# Mutating a nanobody against a Stage 0 sporulation protein A homolog

The target, a Stage 0 sporulation protein A homolog from Lachnospiraceae: MHEIKSPFLILMEEQSYLAQSLESAFEKQNVKVKIVTIAEASSIVISEKPSGYLICTSPELLKKAVSVKVMVDQAIKNKTPVFIMGNIDELELLWETLPQQMVMDVFTRPITVGDMVDNVCTQMNDFYQLKKRTILAVDDSGIILRKIKALLEDTYQVVLANSGAMAIKYLTLNTPDLILLDYAMPIVDGSQIMQMLREDPEFHHIPIIFLTGKNDAETVKNVMSLKPDGYLLKSMNPQKLHAAIDDFFASRGK

The starting nanobody: QVQLVESGGGLVQPGGSLRLSCVASGFTGPINRANWFRQAPGKEREFVAGVIVFFDITYYADSVKGRFTVSRDDAKNTVYLQMNSLKPEDTGVYYCKRKDIGSLDYLWGQGTQVTVSS

Here is the predicted structure of the unmutated complex.
């Protein structure tokens, strides 16, 4: 799957002078934005997953406060950040329908647009960086490791280890969310590494997916006897490989 | 006036445990977010752990995953950091960082010292 940058939606029920200022400020942060009404946002959310929302209050938006709450409820379900900007009077009326605890932050006008956008972008970057799961990829081939990193770094933090020893050194100080482990490595192969990790109380909970080259039935039998959390081929279509890892995390692998 | 005060630091042997507290006063709303950072001598301040309440998410630096746990007591406006299986590398000053809703600035506490040595 190719990386597709999700739009950040600026919700306005009225055209306003703020629209140009907001677009310019987000452009300076290299954030793709779309200024939309509630109706337009509903259509976009069906076909695209927004990266976040900035809701700009106005009298017209307040007339649709129930629709705003429905959209925010959906954003929470999808773990999508929501920000609100408005004057104090409009915000107080909005709180009668939408509890302010349901959004990531709120900004009361008057406010410098540039400063607010910088703050929003900082919070967005922090959220998405910390939401990234860490994958430790262990393989003796630097070419394979670079391919794995290039494939997965759009979604995950990828740490590379070119040997079992390097992997163990990393694990003494760090806990990844998943280990992608090459089965056939010189000196200490993946089966020996997995056995060692499973015997250690500190590491035995870390999920392990074997990532191997083209194999024979004996290799598959031996790998599966170790009861890994998964088994994938290096020769898989890269999009399918990425999707398999995405599915693993979605299904709450150990 | 808005304040964050950390407490619970001290000297502990490797493998030991400590519980840090960050008490907030003067904040206008409930805890939405809180983060813990630490700074070792001669190093930059680094992220340790945090919570985003409305998503029900806690998150951790790789170096502390499985050993540290963030929790909170909303009635006391307090965020906690439970630190288990402490290592010498965990030594440093621990800071609570929190943003009051609607503020452009983050607020930091004064810090509490954690020392892990035999």
């Amino acid at each position: 799957m190719h990386e597709i940058k999700s739009p950040f939606l600026i919700l306005m029920e009225e055209q306003s002078y703020l629209a140009q200022s907001l677009e310019s400020a987000f452009e300076k942060q290299n954030v793709k934005v779309k200024i939309v009404t509630i109706a337009e946002a509903s259509s976009i959310v069906i076909s695209e997953k927004p990266s976040g929302y900035l809701i700009c209050t106005s009298p017209e938006l307040l007339k649709k406060a129930v629709s705003v709450k429905v959209m925010v409820d959906q954003a929470i379900k999808n773990k999508t950040p929501v920000f609100i900007m408005g004057n104090i009077d409009e915000l107080e009326l909005l709180w009668e329908t939408l509890p302010q605890q349901m959004v990531m932050d709120v900004f009361t006008r008057p406010i410098t647009v540039g400063d607010m956008v910088d703050n929003v972008c900082t919070q967005m970057n922090d959220f998405y960086q910390l939401k990234k799961r860490t994958i430790l990829a262990v393989d003796d081939s630097g070419i394979i490791l670079r391919k794995i990193k290039a494939l997965l770094e759009d979604t995950y933090q990828v740490v590379l280890a070119n040997s079992g020893a390097m992997a163990i050194k990393y694990l003494t100080l760090n806990t990844p969310d998943l280990i992608l482990l090459d089965y056939a490595m010189p000196i200490v192969d993946g089966s020996q590494i997995m056995q060692m990790l499973r015997e250690d109380p500190e590491f035995h909970h870390i999920p392990i997916i074997f990532l191997t080259g083209k194999n024979d039935a004996e290799t598959v039998k031996n790998v599966m006897s170790l009861k890994p959390d998964g088994y994938l081929l290096k020769s898989m279509n890269p999009q399918k490989l990425h999707a398999a890892i995405d599915d693993f995390f979605a299904s709450r692998g150990k | 006036q808005v304040q964050l005060v950390e407490s619970g630091g001290g000297l502990v042997q490797p493998g030991g445990s400590l519980r840090l507290s960050c008490v907030a006063s003067g904040f206008t709303g409930p805890i939405n977010r809180a983060n813990w950072f630490r700074q070792a001598p001669g190093k930059e301040r680094e992220f340790v752990a945090g919570v985003i309440v409305f998503f029900d998410i806690t998150y951790y630096a790789d170096s502390v995953k499985g050993r540290f746990t963030v929790s909170r007591d909303d009635a006391k406006n307090t965020v906690y950091l439970q630190m288990n299986s402490l290592k010498p590398e965990d030594t440093g000053v621990y800071y609570c960082k929190r943003k009051d809703i609607g503020s452009l600035d983050y607020l930091w506490g004064q810090g509490t010292q954690v020392t892990v040595s035999s």

At the outset, the binder's CDR2 loop lay against a largely hydrophobic target surface that included Ile76, Met104, Phe127 and Leu130, while CDR3 ran along the target strand bearing Asp105 and Val106. Numbering is sequential along each chain, with no antibody scheme. All structures and binding effects were computed rather than measured.

## 1. Binder positions 33 and 101

With asparagine in place of Arg33 and valine in place of Ile101, predicted binding went down. Arg33 had hydrogen-bonded to target Gln123, and Ile101 had rested on target Val106. The variant could not be placed reliably, so neither mutation could be singled out.

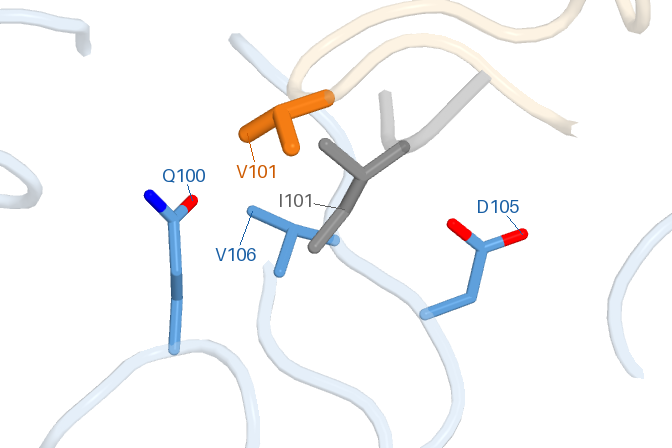
Valine in place of Ile101 near target Gln100, Asp105 and Val106, with the old side chain gray, the new one orange and target residues blue. Here and below, any dashes link polar atoms that lie close in one sampled model; only those that persist from model to model count as bonds in the text.

## 2. Binder positions 59 and 103

After glutamate in place of Tyr59 and asparagine in place of Ser103, predicted binding deteriorated. Tyr59 had leaned on target Leu130, while Ser103 only grazed the target. A charge beside that leucine may have been unfavorable, but the mutations came together and the modelled pose was uncertain.

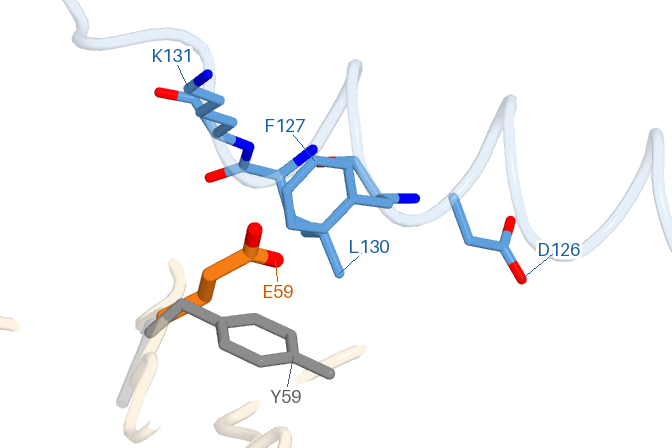
Glutamate in place of Tyr59, overlaid on the earlier pose, near target Phe127, Leu130 and Lys131.

## 3. Binder position 55

The variant with leucine in place of Phe55 won by a wide margin on predicted affinity and became the current lead. Leucine kept the ring's contacts with target Ile76, Lys79 and Phe127 but gave up Thr80 and Pro81. Binder Ile57 also reached target Phe127. Leucine's shape may have fitted better, though the contacts hardly explained so large a gain.

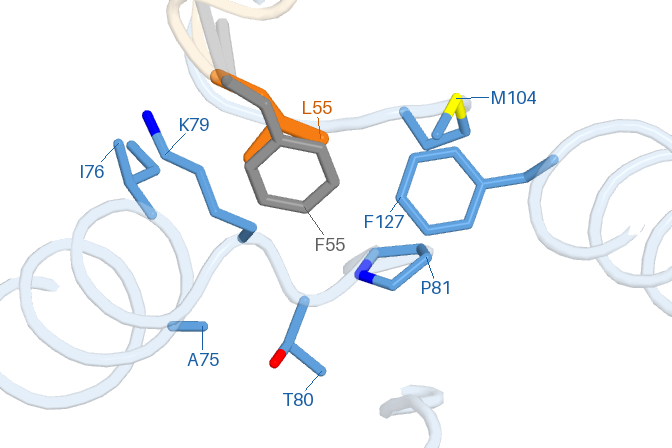
Leucine in place of Phe55 near target Ile76, Lys79, Thr80, Pro81 and Phe127.

## 4. Binder positions 52 and 106

With phenylalanine in place of both Ile52 and Tyr106, the variant was a stronger predicted binder and took over as the current lead. Ile52 had touched only target Phe127, whereas the ring also covered Met104, Asp126 and Leu130. Binder Asn32 gained hydrogen bonds to target Gln123 and the Met104 backbone. Phe106 made no lasting contact, so position 52 was the likelier contributor, although it was not tested alone.

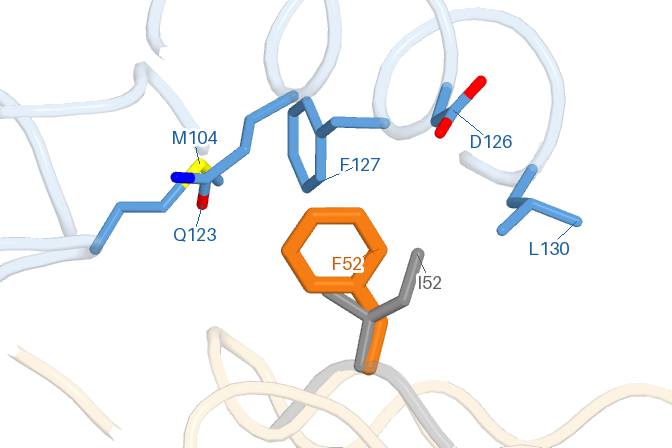
Phenylalanine in place of Ile52, with the old binder overlaid on the new pose, near target Met104, Asp126, Phe127 and Leu130.

## 5. Binder positions 52 and 101

The predicted outcome of isoleucine in place of Phe52 and tyrosine in place of Ile101 was a large loss. Position 52 shrank back to touching only target Phe127, and binder Arg33 lost a salt bridge to target Asp126. Tyr101 added a hydrogen bond to the target's Gln100 backbone, which did not rescue the pair.

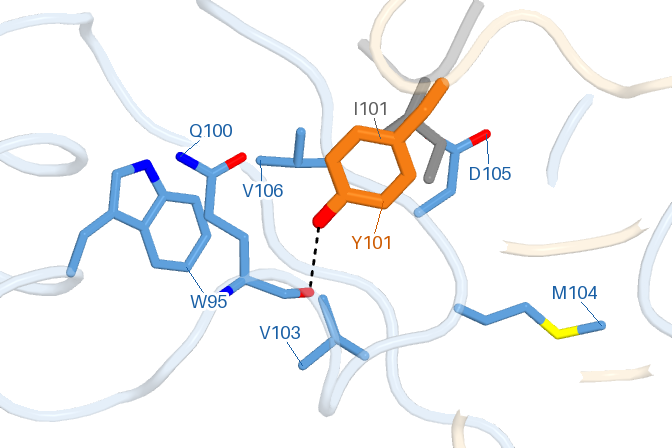
Tyrosine in place of Ile101 near target Gln100, Asp105 and Val106.

## 6. Binder positions 52 and 57

Leucine in place of Phe52 and proline in place of Ile57 greatly weakened predicted binding. Leu52 retained target Met104 and Phe127 but missed Asp126 and Leu130. Pro57 let go of target Phe127, and the pose shifted. Either the missing ring or proline's constraint on the backbone could have been responsible.

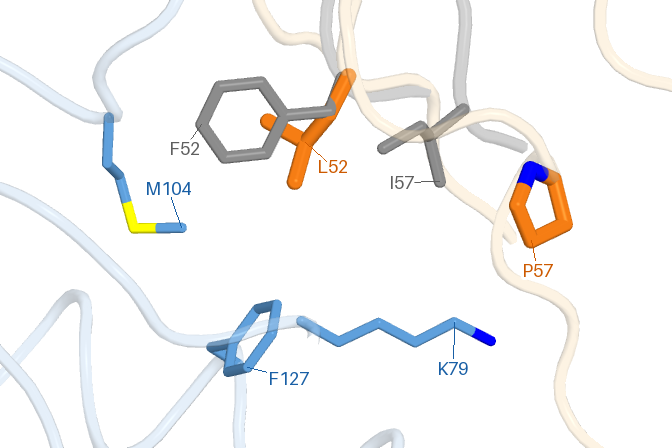
Leucine in place of Phe52 and proline in place of Ile57, with the old binder overlaid on the new pose, near target Lys79, Met104 and Phe127.

## 7. Binder positions 57 and 59

With leucine in place of Ile57 and isoleucine in place of Tyr59, predicted binding stayed put, and neither mutation was kept. Leu57 still met target Phe127, and Ile59 held Leu130 while adding Lys131, though binder Asn32 lost its hydrogen bonds. This surface seemed to tolerate different hydrophobic shapes.

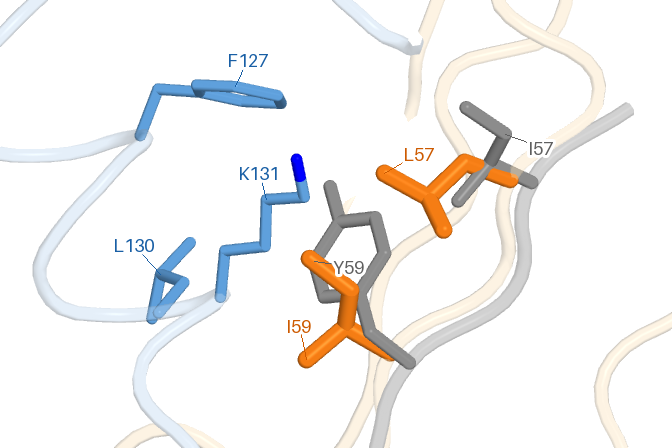
Leucine in place of Ile57 and isoleucine in place of Tyr59, with the old binder overlaid on the new pose, near target Phe127, Leu130 and Lys131.

## 8. Binder positions 54 and 57

After tyrosine in place of Phe54 and leucine in place of Ile57, predicted binding improved, making this variant the current lead. Tyr54 kept most of the ring's packing, traded target Ile76 for Met102, and hydrogen-bonded to the target's Thr80 backbone, plausibly through its new hydroxyl. Leu57 extended from target Phe127 to Leu130 and Lys131. Either mutation, or both, could have helped.

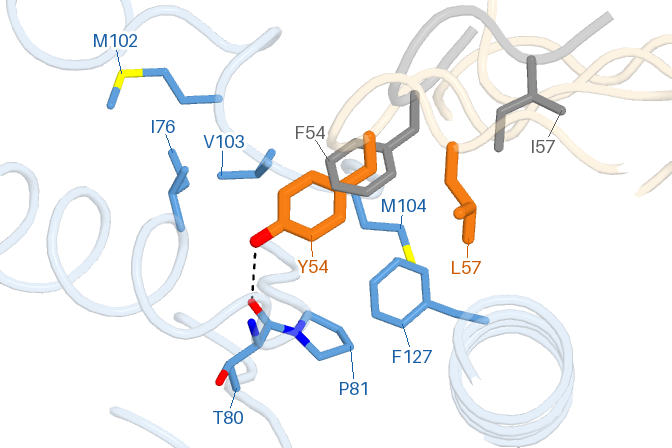
Tyrosine in place of Phe54 and leucine in place of Ile57 near target Thr80, Pro81, Met102, Met104 and Phe127.

## 9. Binder position 54

The variant with glutamate in place of Tyr54 lost heavily on predicted affinity. Glutamate still touched target Met102, Val103 and Met104 but lost Pro81, Phe127 and the hydrogen bond to Thr80. It probably filled this hydrophobic pocket poorly, and burying a charge is costly.

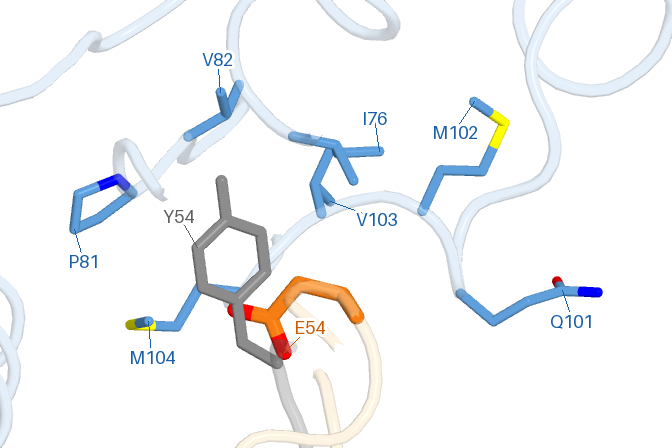
Glutamate in place of Tyr54 near target Pro81, Met102, Val103 and Met104.

## 10. Binder position 55

With isoleucine in place of Leu55, the variant was a weaker predicted binder. Both side chains touched target Ile76, Lys79 and Phe127, so local contacts did not explain the difference. Branching nearer the backbone may have disturbed the loop, since neighboring Tyr54 lost target Phe127.

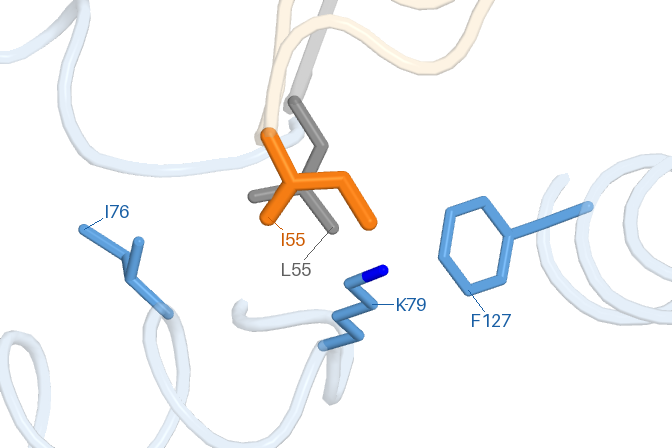
Isoleucine in place of Leu55 near target Ile76, Lys79 and Phe127.

## 11. Binder position 101

The predicted result of proline in place of Ile101 was a steep loss. Isoleucine had sat against target Val106, which proline merely brushed, and binder Asn32, Arg33 and Phe52 also lost contacts. Proline's rigid ring may have distorted CDR3 beside the target strand.

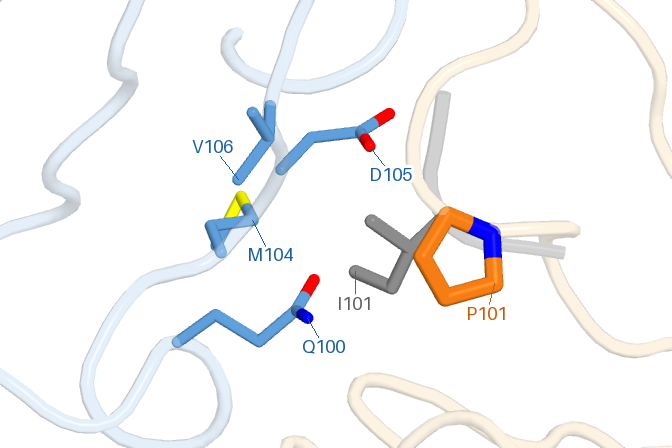
Proline in place of Ile101 near target Asp105 and Val106.

## 12. Binder positions 33 and 106

Serine in place of Arg33 and tyrosine in place of Phe106 left predicted binding about unchanged, and neither was carried forward. Serine gave up the salt bridge to target Asp126, while Tyr106 only skimmed target Asn119, Thr122 and Gln123. That salt bridge therefore appeared dispensable, unless other changes compensated.

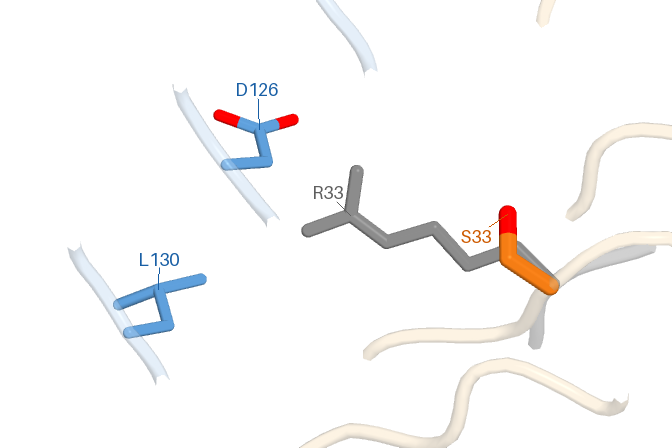
Serine in place of Arg33 near target Asp126 and Leu130.

## 13. Binder position 99

With asparagine in place of Lys99, predicted binding fell. The shorter, neutral side chain lost the salt bridge to target Asp105 and found no stable partner. Binder Asn32 hydrogen-bonded to that aspartate instead, apparently without replacing the value of the charge pair.

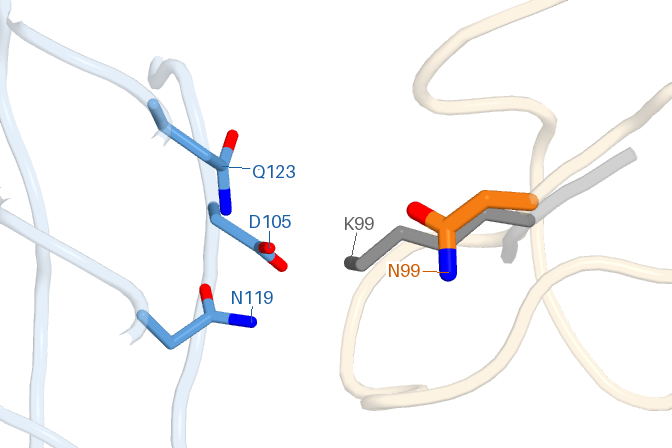
Asparagine in place of Lys99 near target Asp105, Asn119 and Gln123.

## 14. Binder position 104

After alanine in place of Leu104, predicted binding remained comparable, and the current lead stood. Alanine lost leucine's packing against target Phe107 and Asn119, along with a backbone hydrogen bond to Asn119, suggesting that these contacts contributed little.

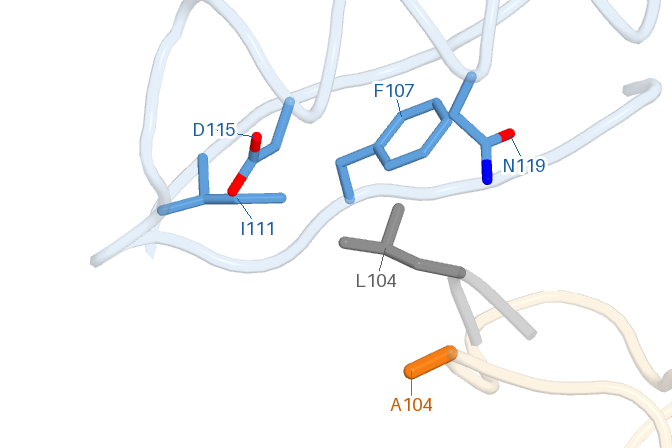
Alanine in place of Leu104 near target Phe107 and Asn119.

## What the predictions favor

The best design was variant 8: QVQLVESGGGLVQPGGSLRLSCVASGFTGPINRANWFRQAPGKEREFVAGVFVYLDLTYYADSVKGRFTVSRDDAKNTVYLQMNSLKPEDTGVYYCKRKDIGSLDFLWGQGTQVTVSS

It carried Phe52, Tyr54, Leu55, Leu57 and Phe106. Its modelled interface was confident, and it was predicted to bind far better than the starting nanobody.

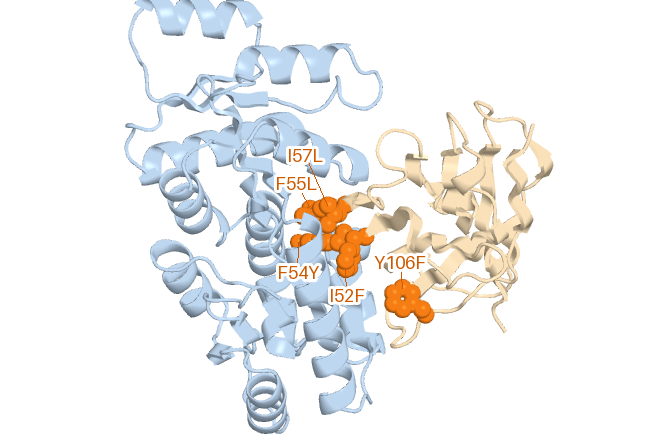
The final complex, with the target pale blue, the binder pale orange and side chains that differ from the start as orange spheres.

The predictions favor a hydrophobic CDR2 gathered around target Phe127. On the binder, that means a broad ring at 52 spanning target Met104 to Leu130, and an aromatic at 54, with tyrosine able to bond to the target's Thr80 backbone. Leucine at 55 is preferred to phenylalanine or isoleucine, and hydrophobic side chains suit 57 and 59. In CDR3, the predictions favor Lys99 opposite target Asp105 and Ile101 against target Val106, while binder positions 33, 104 and 106 appear more forgiving.

They argue against glutamate at 54 and proline at 101 and, less certainly because those mutations came in pairs, against smaller side chains at 52, proline at 57 and glutamate at 59.